The target is an HTH tetR-type domain-containing protein from Actinomycetes.

Target sequence: MGAKRTKARPGEGDKLRGEILSAADALLGEAGTDEALTLRAVARRTGVSTPSVYAHFPSRDALLEAVCLRVWDELARRMHEHAVEVADPMRALSRRARVYARFALDHPVQYRVLLMRPSGGSSPGAVACFRYLADATAACVRAGILRGEPEVLAMGLWSAMHGCVSLLIAQPGFDWPEEPEALIDTVIRMAGLGTALACRVPRDAIPPSAALADDLDELAAGWEVAADRTG

Starting binder sequence: SAFADRIFLRMVLFALAQGIKYSPSNEALRDILEILLHFLDIFGDEADPDEIEDFEKTERLVKKVLRETNKKIAENS

In silico complex, binder last:
């Protein structure tokens, strides 16, 4: 892109804005850090003046936020597509969680900016993401699989997945399982089944840890005998 | 992954043990058992090949307890 840009016509401002966002996204992906993103670097990459970039994005932070939100709009679209064909709402919720985690790991800079930095308020992307999760959780409640207030349950489920992906992004040198899917699937199973059981397993009869171990050993012994006869 | 599958199956067995021992009614136990079978179905479809036999063993155990529980509910109705 070496040609000098002419004055904008109706519709050309939207095209330039999209080119700026695409250039910014490329810079983030190449550098692996948001520190590489400057209005000057984006202007150079798009072949426009720095003032032209400023006309669309009044600060580096505004540009960075806009790039990240575009990525999050794509995530929302993918979560919707992967769940729309699944009749069972818990299976659909599980698939959405997996799509969320994979997408976050594929866009770690954008995820860090939107969800791992202090914020003065809720970002539109985070609100939209939460709404999709809350709707999916409500479907599970209507189906009788989960019990509770859907938004409260969704906050817990989101927190579990956020903790998982945040650690994977922030601590890449930690001795994680070789495939990140192993941890992601573990968290999905723990959070999903744990949430479904929280209202079903009696709380007032929780035994000491030693008694629980004994109960598990007794059940496992019976499981082995029954499995051997049928297998 | 086999790691995730093994953790999941341990959770199912724990919930089964707690449900059998501490459920306040046969209907409460049935509710737990049906949820366990539901999740066994969901995650069994994704099971690591090395863990399929353990999924099947666990499913058979939960189904056995469910049949006995349904029998008790029918006798009291």
């Amino acid at each position: 892109m070496g040609a000098k840009r002419t004055k904008a016509r109706p519709g050309e401002g939207d095209k330039l804005r999209g080119e700026i966002l695409s250039a910014a996204d490329a810079l983030l992906g190449e550098a692996g850090t948001d520190e590489a993103l400057t209005l000057r670097a984006v202007a150079r990459r798009t072949g426009v003046s720095t003032p032209s970039v400023y006309a669309h994005f009044p600060s580096r932070d505004a540009l960075l936020e806009a790039v990240c939100l575009r990525v999050w709009d794509e995530l929302a679209r993918r979560m919707h597509e992967h769940a729309v064909e699944v009749a069972d709402p818990m299976r659909a919720l599980s698939r959405r969680a997996r799509v969320y985690a994979r997408f976050a790991l594929d866009h770690p800079v954008q995820y860090r900016v939107l969800l791992m930095r202090p914020s003065g308020g809720s970002s539109p992307g985070a609100v939209a993401c939460f709404r999709y999760l809350a709707d999916a959780t409500a479907a599970c409640v209507r189906a009788g699989i989960l019990r509770g207030e859907p938004e409260v349950l969704a906050m817990g489920l989101w927190s579990a997945m956020h903790g998982c992906v945040s650690l994977l992004i922030a601590q890449p040198g930690f001795d994680w399982p070789e495939e990140p899917e192993a941890l992601i699937d573990t968290v999905i199973r723990m959070a999903g089944l744990g949430t479904a059981l929280a209202c079903r397993v009696p709380r007032d009869a929780i035994p000491p840890s030693a008694a629980l171990a004994d109960d598990l050993d007794e059940l496992a012994a019976g499981w082995e005998v029954a499995a051997d006869r049928t297998g | 992954s086999a790691f995730a599958d093994r953790i999941f199956l341990r959770m199912v067995l724990f919930a089964l043990a707690q449900g059998i021992k501490y459920s306040p009614s046969n209907e409460a136990l049935r509710d737990i058992l049906e949820i366990l079978l539901h999740f066994l179905d969901i995650f069994g479809d994704e099971a690591d090949p090395d863990e399929i036999e353990d999924f099947e063993k666990t499913e058979r155990l939960v189904k056995k307890v469910l049949r006995e529980t349904n029998k008790k509910i029918a006798e009291n109705s």

All structures and binding outcomes here are computed predictions, and none has been measured.

## Variant 1

Problem: What happens to affinity when H38M, E46D and T58V are introduced into the binder?

Solution: Predicted affinity falls. Met38 reaches target Met90 but loses the histidine's hydrogen bond to target Asp88. The shorter Asp46 keeps a salt bridge to target Arg98 but not Arg189, and Val58 makes no lasting contact. The lost polar links may be responsible. The starting design remains the parent, meaning the best so far.

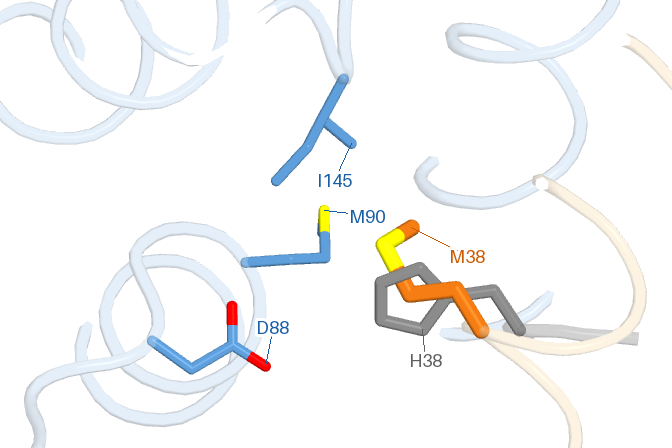
H38M beside target Asp88, Met90 and Ile145, with the old side chain gray, the new one orange and target residues blue. Throughout, dashed lines are the polar contacts of just the one model drawn; the text counts only contacts that most of the models share.

## Variant 2

Problem: Would swapping the parent for the I7V, L16T, H38Y variant improve binding?

Solution: No, it is predicted to be a lateral move. Tyr38 preserves the hydrogen bond to target Asp88 while extending its ring to Met90. Val7 adds target Thr186, but Thr16 gives up the leucine's contact with target Leu219. Gains and losses may cancel, and the parent stays.

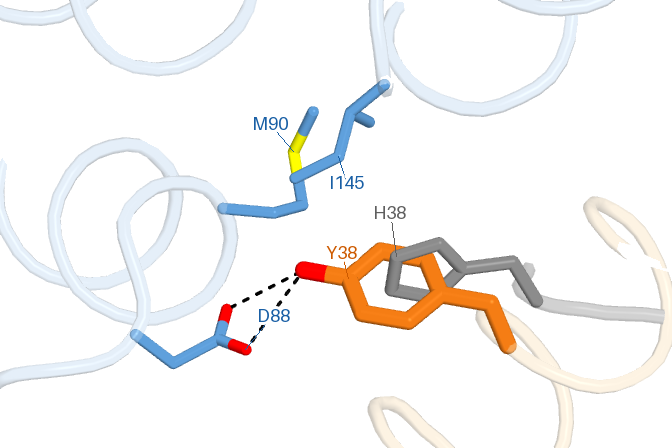
H38Y beside target Asp88, Met90 and Ile145.

## Variant 3

Problem: Do A4L and D31M compromise binding?

Solution: Yes, predicted binding is severely compromised, and the binder cannot be placed reliably. In the parent, Ala4 sits against target Asp185, Thr186 and Arg189, where leucine may not fit. Binder Asp31 forms salt bridges with target Arg147 and Arg200, which neutral methionine cannot replace.

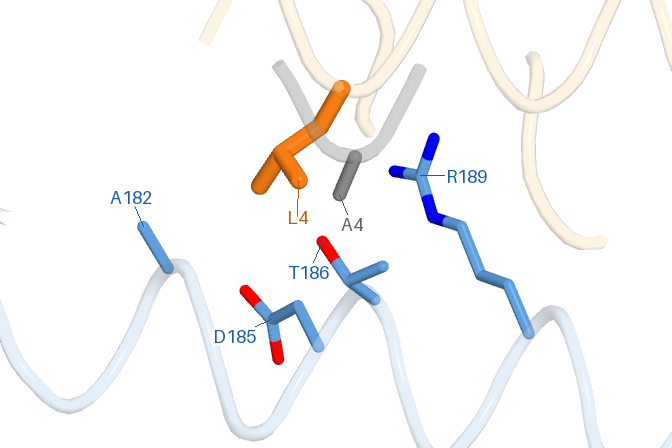
A4L beside target Asp185, Thr186 and Arg189.

## Variant 4

Problem: Do A4L, F39V and D54Q leave the target bound more firmly than the parent does?

Solution: No, far less firmly in the model, which finds no dependable arrangement. The parent's Phe39 fills a hydrophobic pocket of target Met90, Ile145, Gly192, Leu193 and Ala196, which valine is probably too short to span. Crowding by Leu4 could also contribute, as could altering binder Asp54 beside target Trp223.

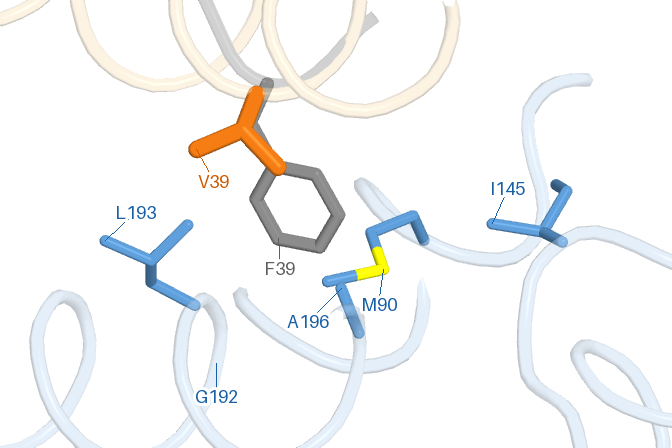
F39V among target Met90, Ile145, Gly192, Leu193 and Ala196.

## Variant 5

Problem: Do L36F and F39Q strengthen binding?

Solution: No, predicted binding gets much weaker, and the binder's placement is uncertain. Glutamine would put a polar amide into the greasy pocket that held Phe39. Binder Leu36 only grazes target Leu193 and Leu197, but a bulkier ring there might disturb how the helices sit.

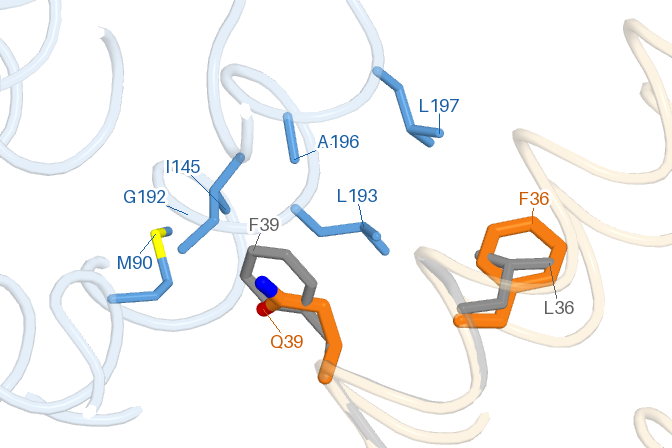
F39Q and L36F near target Met90, Ile145, Leu193 and Leu197.

## Variant 6

Problem: How does affinity respond to Q18V, I35E and T58M?

Solution: Computed affinity falls. Glu35 gains a salt bridge to target Arg200 but abandons Ile145, suggesting that charge is a poor trade for hydrophobic contact here. Val18 meets target Val201 and Leu212, while Met58 stays peripheral. Binder Ser1 and Ala4 also lose contacts, which clouds the cause.

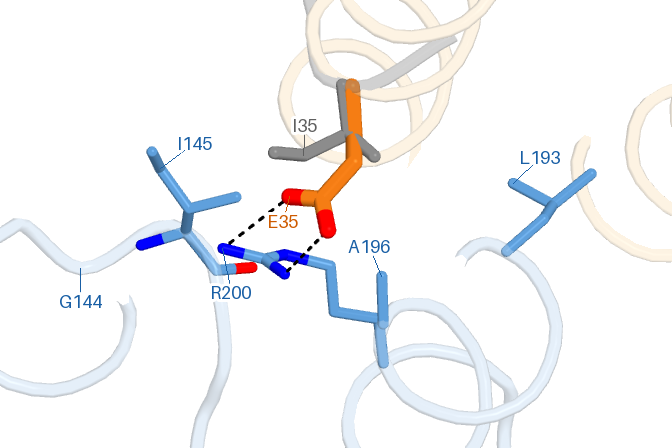
I35E near target Ile145, Ala196 and Arg200.

## Variant 7

Problem: Would the Q18F, H38Y, I42M variant improve on the parent?

Solution: Yes, it is a predicted improvement. Phe18 replaces a loosely engaged glutamine with a ring against target Val201 and Pro207. Tyr38 again keeps the bond to target Asp88 and adds Met90, while Met42 retains target Met90 and Arg91. Extra hydrophobic burial plausibly outweighs losses elsewhere, including binder Lys21's salt bridge to target Asp215. All three changes carry forward as the new parent.

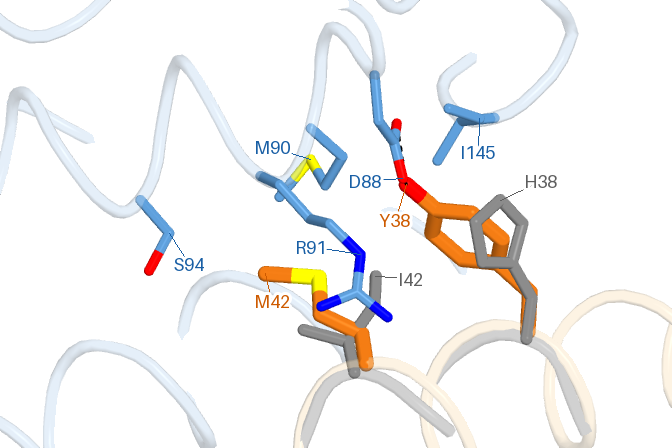
H38Y and I42M near target Asp88, Met90, Arg91 and Ile145.

## Variant 8

Problem: Is binding compromised by D31Q, I35Y and Y38D?

Solution: Yes, badly, according to the prediction, and no trustworthy complex emerges. Gln31 lacks the charge that paired with target Arg147 and Arg200. Tyr35 may be too large for the isoleucine's place by target Ile145, and Asp38 would bring a negative charge next to target Asp88. Any of these could do the damage.

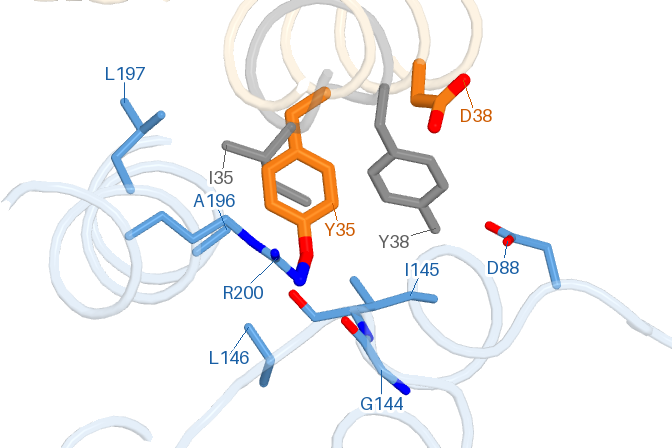
I35Y and Y38D near target Asp88, Ile145 and Arg200.

## Variant 9

Problem: With D41A and M42F, is the target held more firmly?

Solution: No, about as firmly in the model. Ala41 forfeits a salt bridge to target Arg91, while Phe42 keeps target Met90 and Arg91 and adds Ser94. Either the bridge matters little or the larger ring compensates. The parent stays.

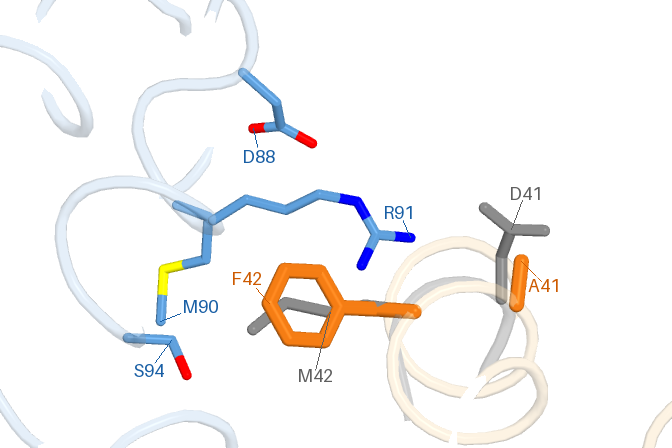
M42F and D41A near target Met90, Arg91 and Ser94.

## Variant 10

Problem: Do F39R and F43G strengthen binding?

Solution: No, binding is expected to weaken. Arg39 hydrogen-bonds to the backbone of target Gly192 and still touches Met90 and Leu193, but loses Ile145 and Ala196. Gly43 removes the ring that lay against target Ile188 and Arg189. A new hydrogen bond apparently cannot repay so much lost packing.

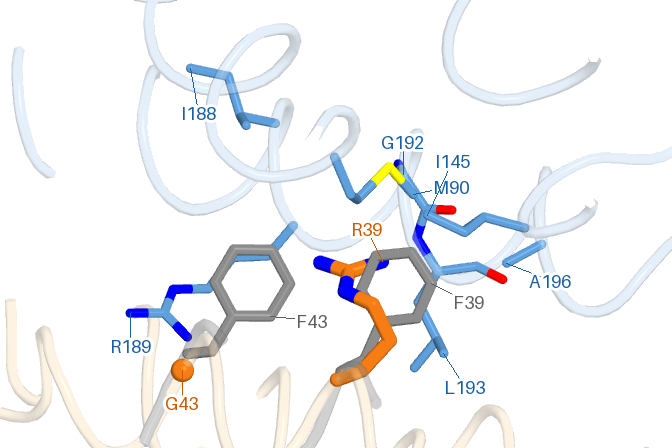
F39R and F43G near target Met90, Ile188, Arg189, Gly192 and Leu193.

## Variant 11

Problem: What do E46D and K57M do to affinity?

Solution: Predicted affinity holds steady. Asp46 now loses the salt bridges to both target Arg98 and Arg189, while Met57 settles against target Ala227. Those bridges may be dispensable, which also casts doubt on E46D as the cause of the drop in variant 1. The parent stays.

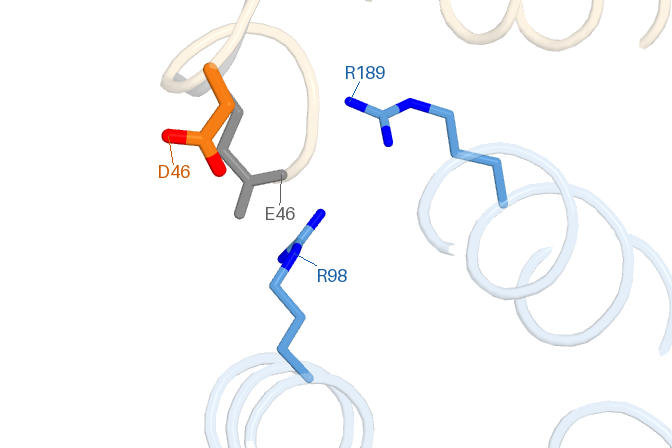
E46D beside target Arg98 and Arg189.

## Variant 12

Problem: Would exchanging the parent for the I32D, L36K variant be an improvement?

Solution: No, it is a large predicted setback. Asp32 only brushes target Leu197 and Arg200, as isoleucine did, and Lys36 actually gains contact with Leu197. The contacts do not explain the drop. Placing charges against a hydrophobic surface may be costly, or may unsettle the binder's fold.

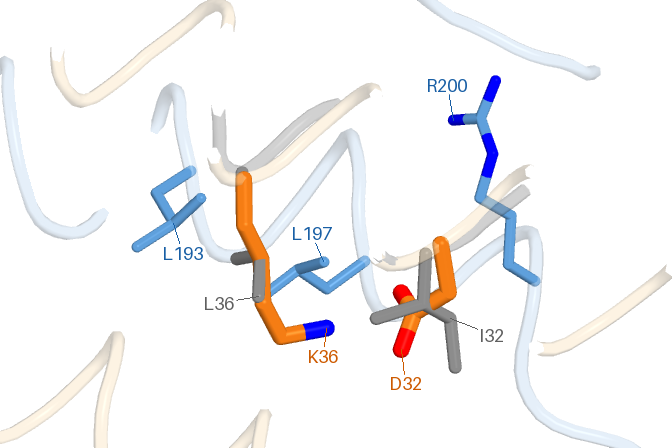
I32D and L36K near target Leu193, Leu197 and Arg200.

## Variant 13

Problem: Do Y38W, D45N and T58A compromise binding?

Solution: Yes, modelled binding suffers greatly. Trp38 still touches target Asp88 and Ile145 but loses the hydrogen bond and the Met90 contact, so aromatic bulk alone seems insufficient. Neutral Asn45 also gives up a salt bridge to target Arg91, and Ala58 merely skims target Trp223.

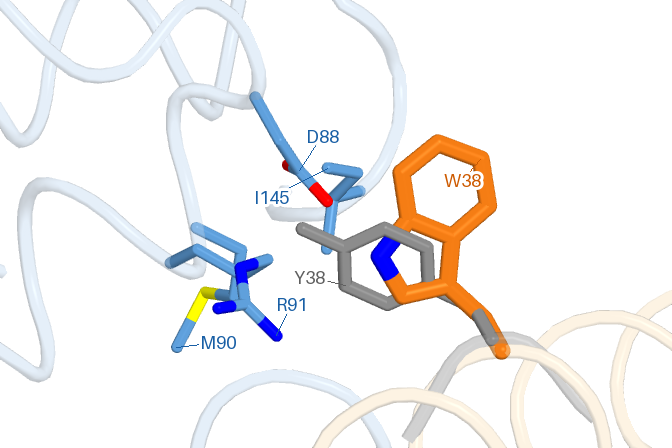
Y38W beside target Asp88, Met90 and Ile145.

## Variant 14

Problem: Do F14W and S23F leave the target more firmly bound?

Solution: No, the predicted hold is much the same. Trp14 loses the phenylalanine's close fit with target Leu212 and Leu216. Phe23, in a binder loop, makes fresh contact with target Val201 and Pro202, perhaps offsetting that loss. The parent stays.

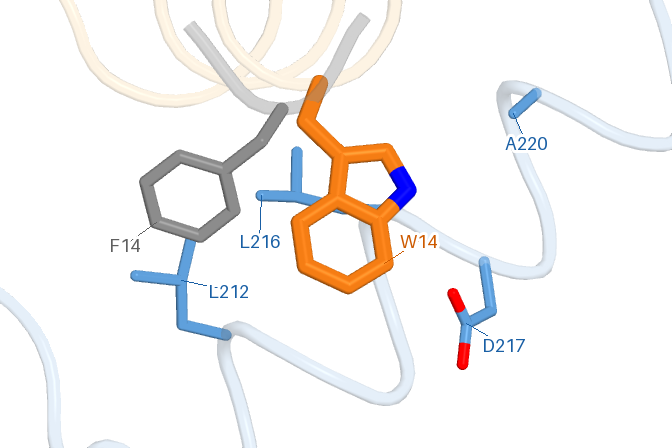
F14W near target Leu212, Leu216, Asp217 and Ala220.

## Variant 15

Problem: Does combining F14L, Y22V and L36Y strengthen binding?

Solution: No, computed binding is far weaker. Leu14 scarcely reaches target Leu216. Val22 retains target Pro207 but cannot make the tyrosine's hydrogen bond to Asp215. Tyr36 contacts target Leu197, yet binder Ala15 loses that same partner, hinting that the bulky ring displaces its neighbors.

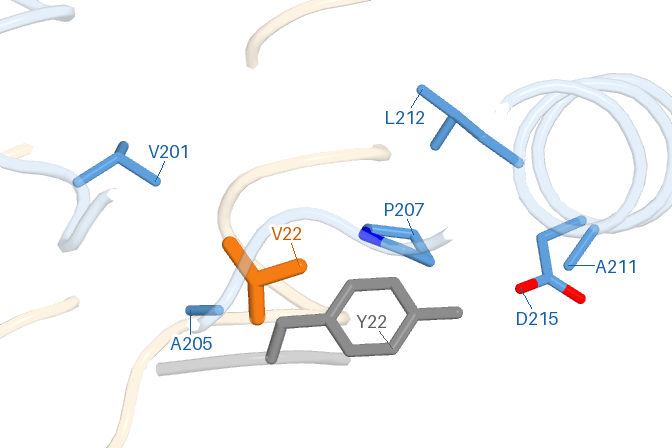
Y22V near target Ala205, Pro207 and Asp215.

## Variant 16

Problem: What happens to affinity with F14Y, F18L and F39Y?

Solution: It is predicted to hold steady. Tyr39 keeps the pocket contacts of phenylalanine and hydrogen-bonds to the backbone of target Gly192. Tyr14 leaves target Leu212 but bonds to Asp217, while Leu18 trades target Pro207 for Ile206 and Leu216. These conservative changes seem tolerated, though the added hydrogen bonds bring no net gain. The parent stays.

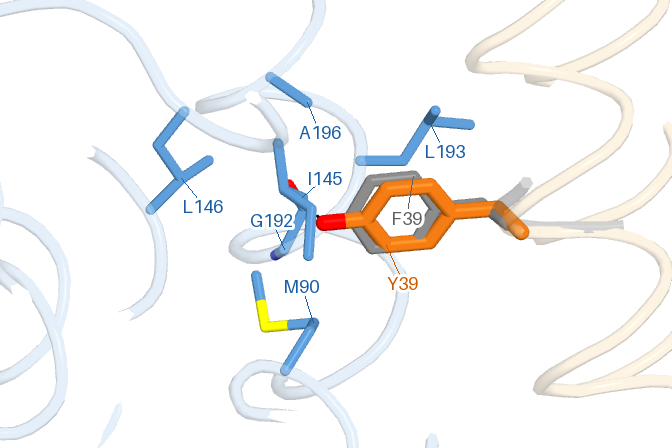
F39Y among target Met90, Ile145, Gly192, Leu193 and Ala196.

## Variant 17

Problem: Would the F39I, E46Y variant be a better choice than the parent?

Solution: No, the prediction is a major setback. Ile39 retains only target Met90 from the pocket, and Tyr46 loses the salt bridges to target Arg98 and Arg189. Since variant 11 tolerates losing those bridges, the underfilled pocket is the likelier cause.

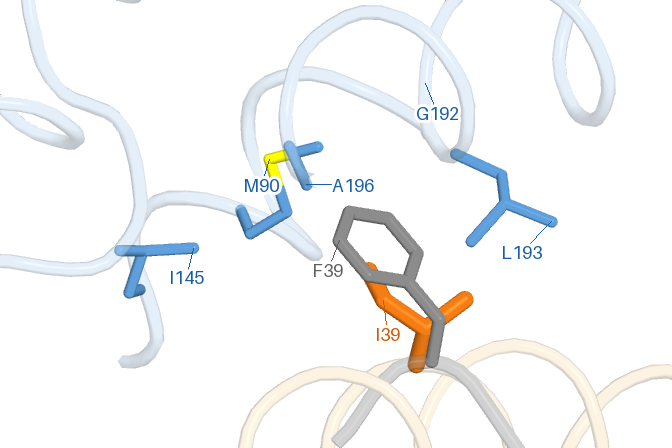
F39I among target Met90, Ile145, Gly192, Leu193 and Ala196.

## Variant 18

Problem: Do F14Y and L16T compromise binding?

Solution: They don't; they are predicted to strengthen it. Tyr14 keeps target Leu216 while releasing Leu212. Thr16 meets target Trp223, whereas the parent's leucine had no stable partner. Binder Ile20 also gains Trp223, and binder Leu36 gains target Leu193. Each change appeared earlier in a neutral variant, so the benefit may depend on context, perhaps a slight reseating of the first helix. Both are kept.

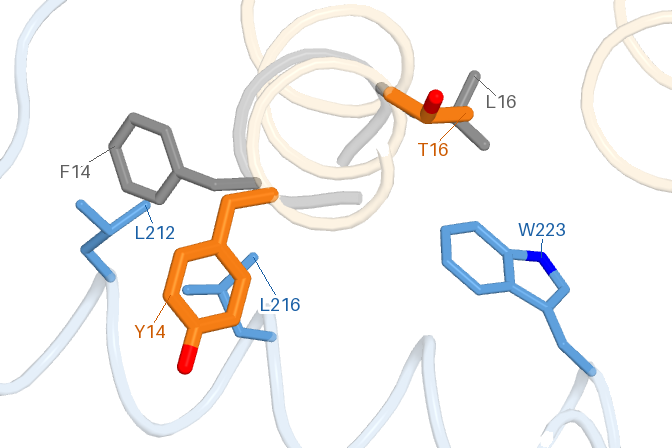
F14Y and L16T near target Leu212, Leu216 and Trp223.

## What the target wants

The best design carries F14Y, L16T, Q18F, H38Y and I42M, and is predicted to bind far better than the starting binder.

Final binder sequence: SAFADRIFLRMVLYATAFGIKYSPSNEALRDILEILLYFLDMFGDEADPDEIEDFEKTERLVKKVLRETNKKIAENS

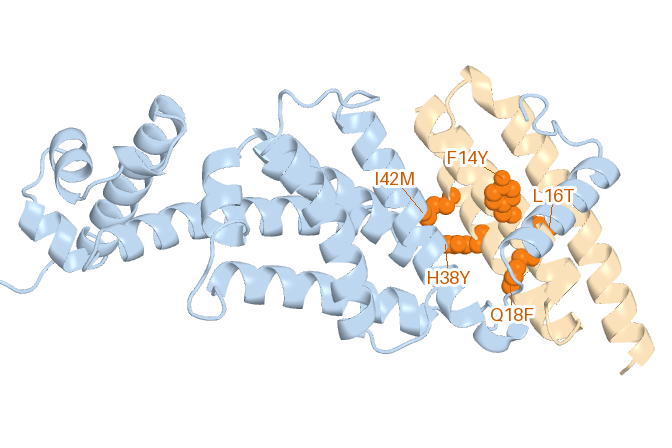
The final complex, with the target pale blue, the binder pale orange and side chains that differ from the start as orange spheres.

Because changes came in groups, the preferences at single positions are inferences. On the binder's second helix, the predictions favor phenylalanine or tyrosine at 39, filling the target pocket around Met90 and Leu193. They favor tyrosine at 38, combining packing with a hydrogen bond to target Asp88, and acidic Asp31 facing target Arg147 and Arg200. Binder Ile32, Ile35, Leu36 and Phe43 are best retained, while position 42 accepts several hydrophobic side chains. Binder Asp45 may be worth keeping for target Arg91, but the salt bridges from 41 and 46 look more negotiable.

On the first helix, the predictions favor a small residue at 4, an aromatic at 14 beside target Leu216, a large hydrophobe at 18 against target Val201, and Tyr22 bonded to target Asp215. Binder Thr16 and Ile20 meet target Trp223, while Ile7, Phe8 and Met11 cover target Met190 and Leu193.

The predictions disfavor nonaromatic residues at binder position 39, charges at 32, 35 and 36, added bulk at 4, 35 and 36, neutralizing Asp31, and losing the hydrogen bond from position 38.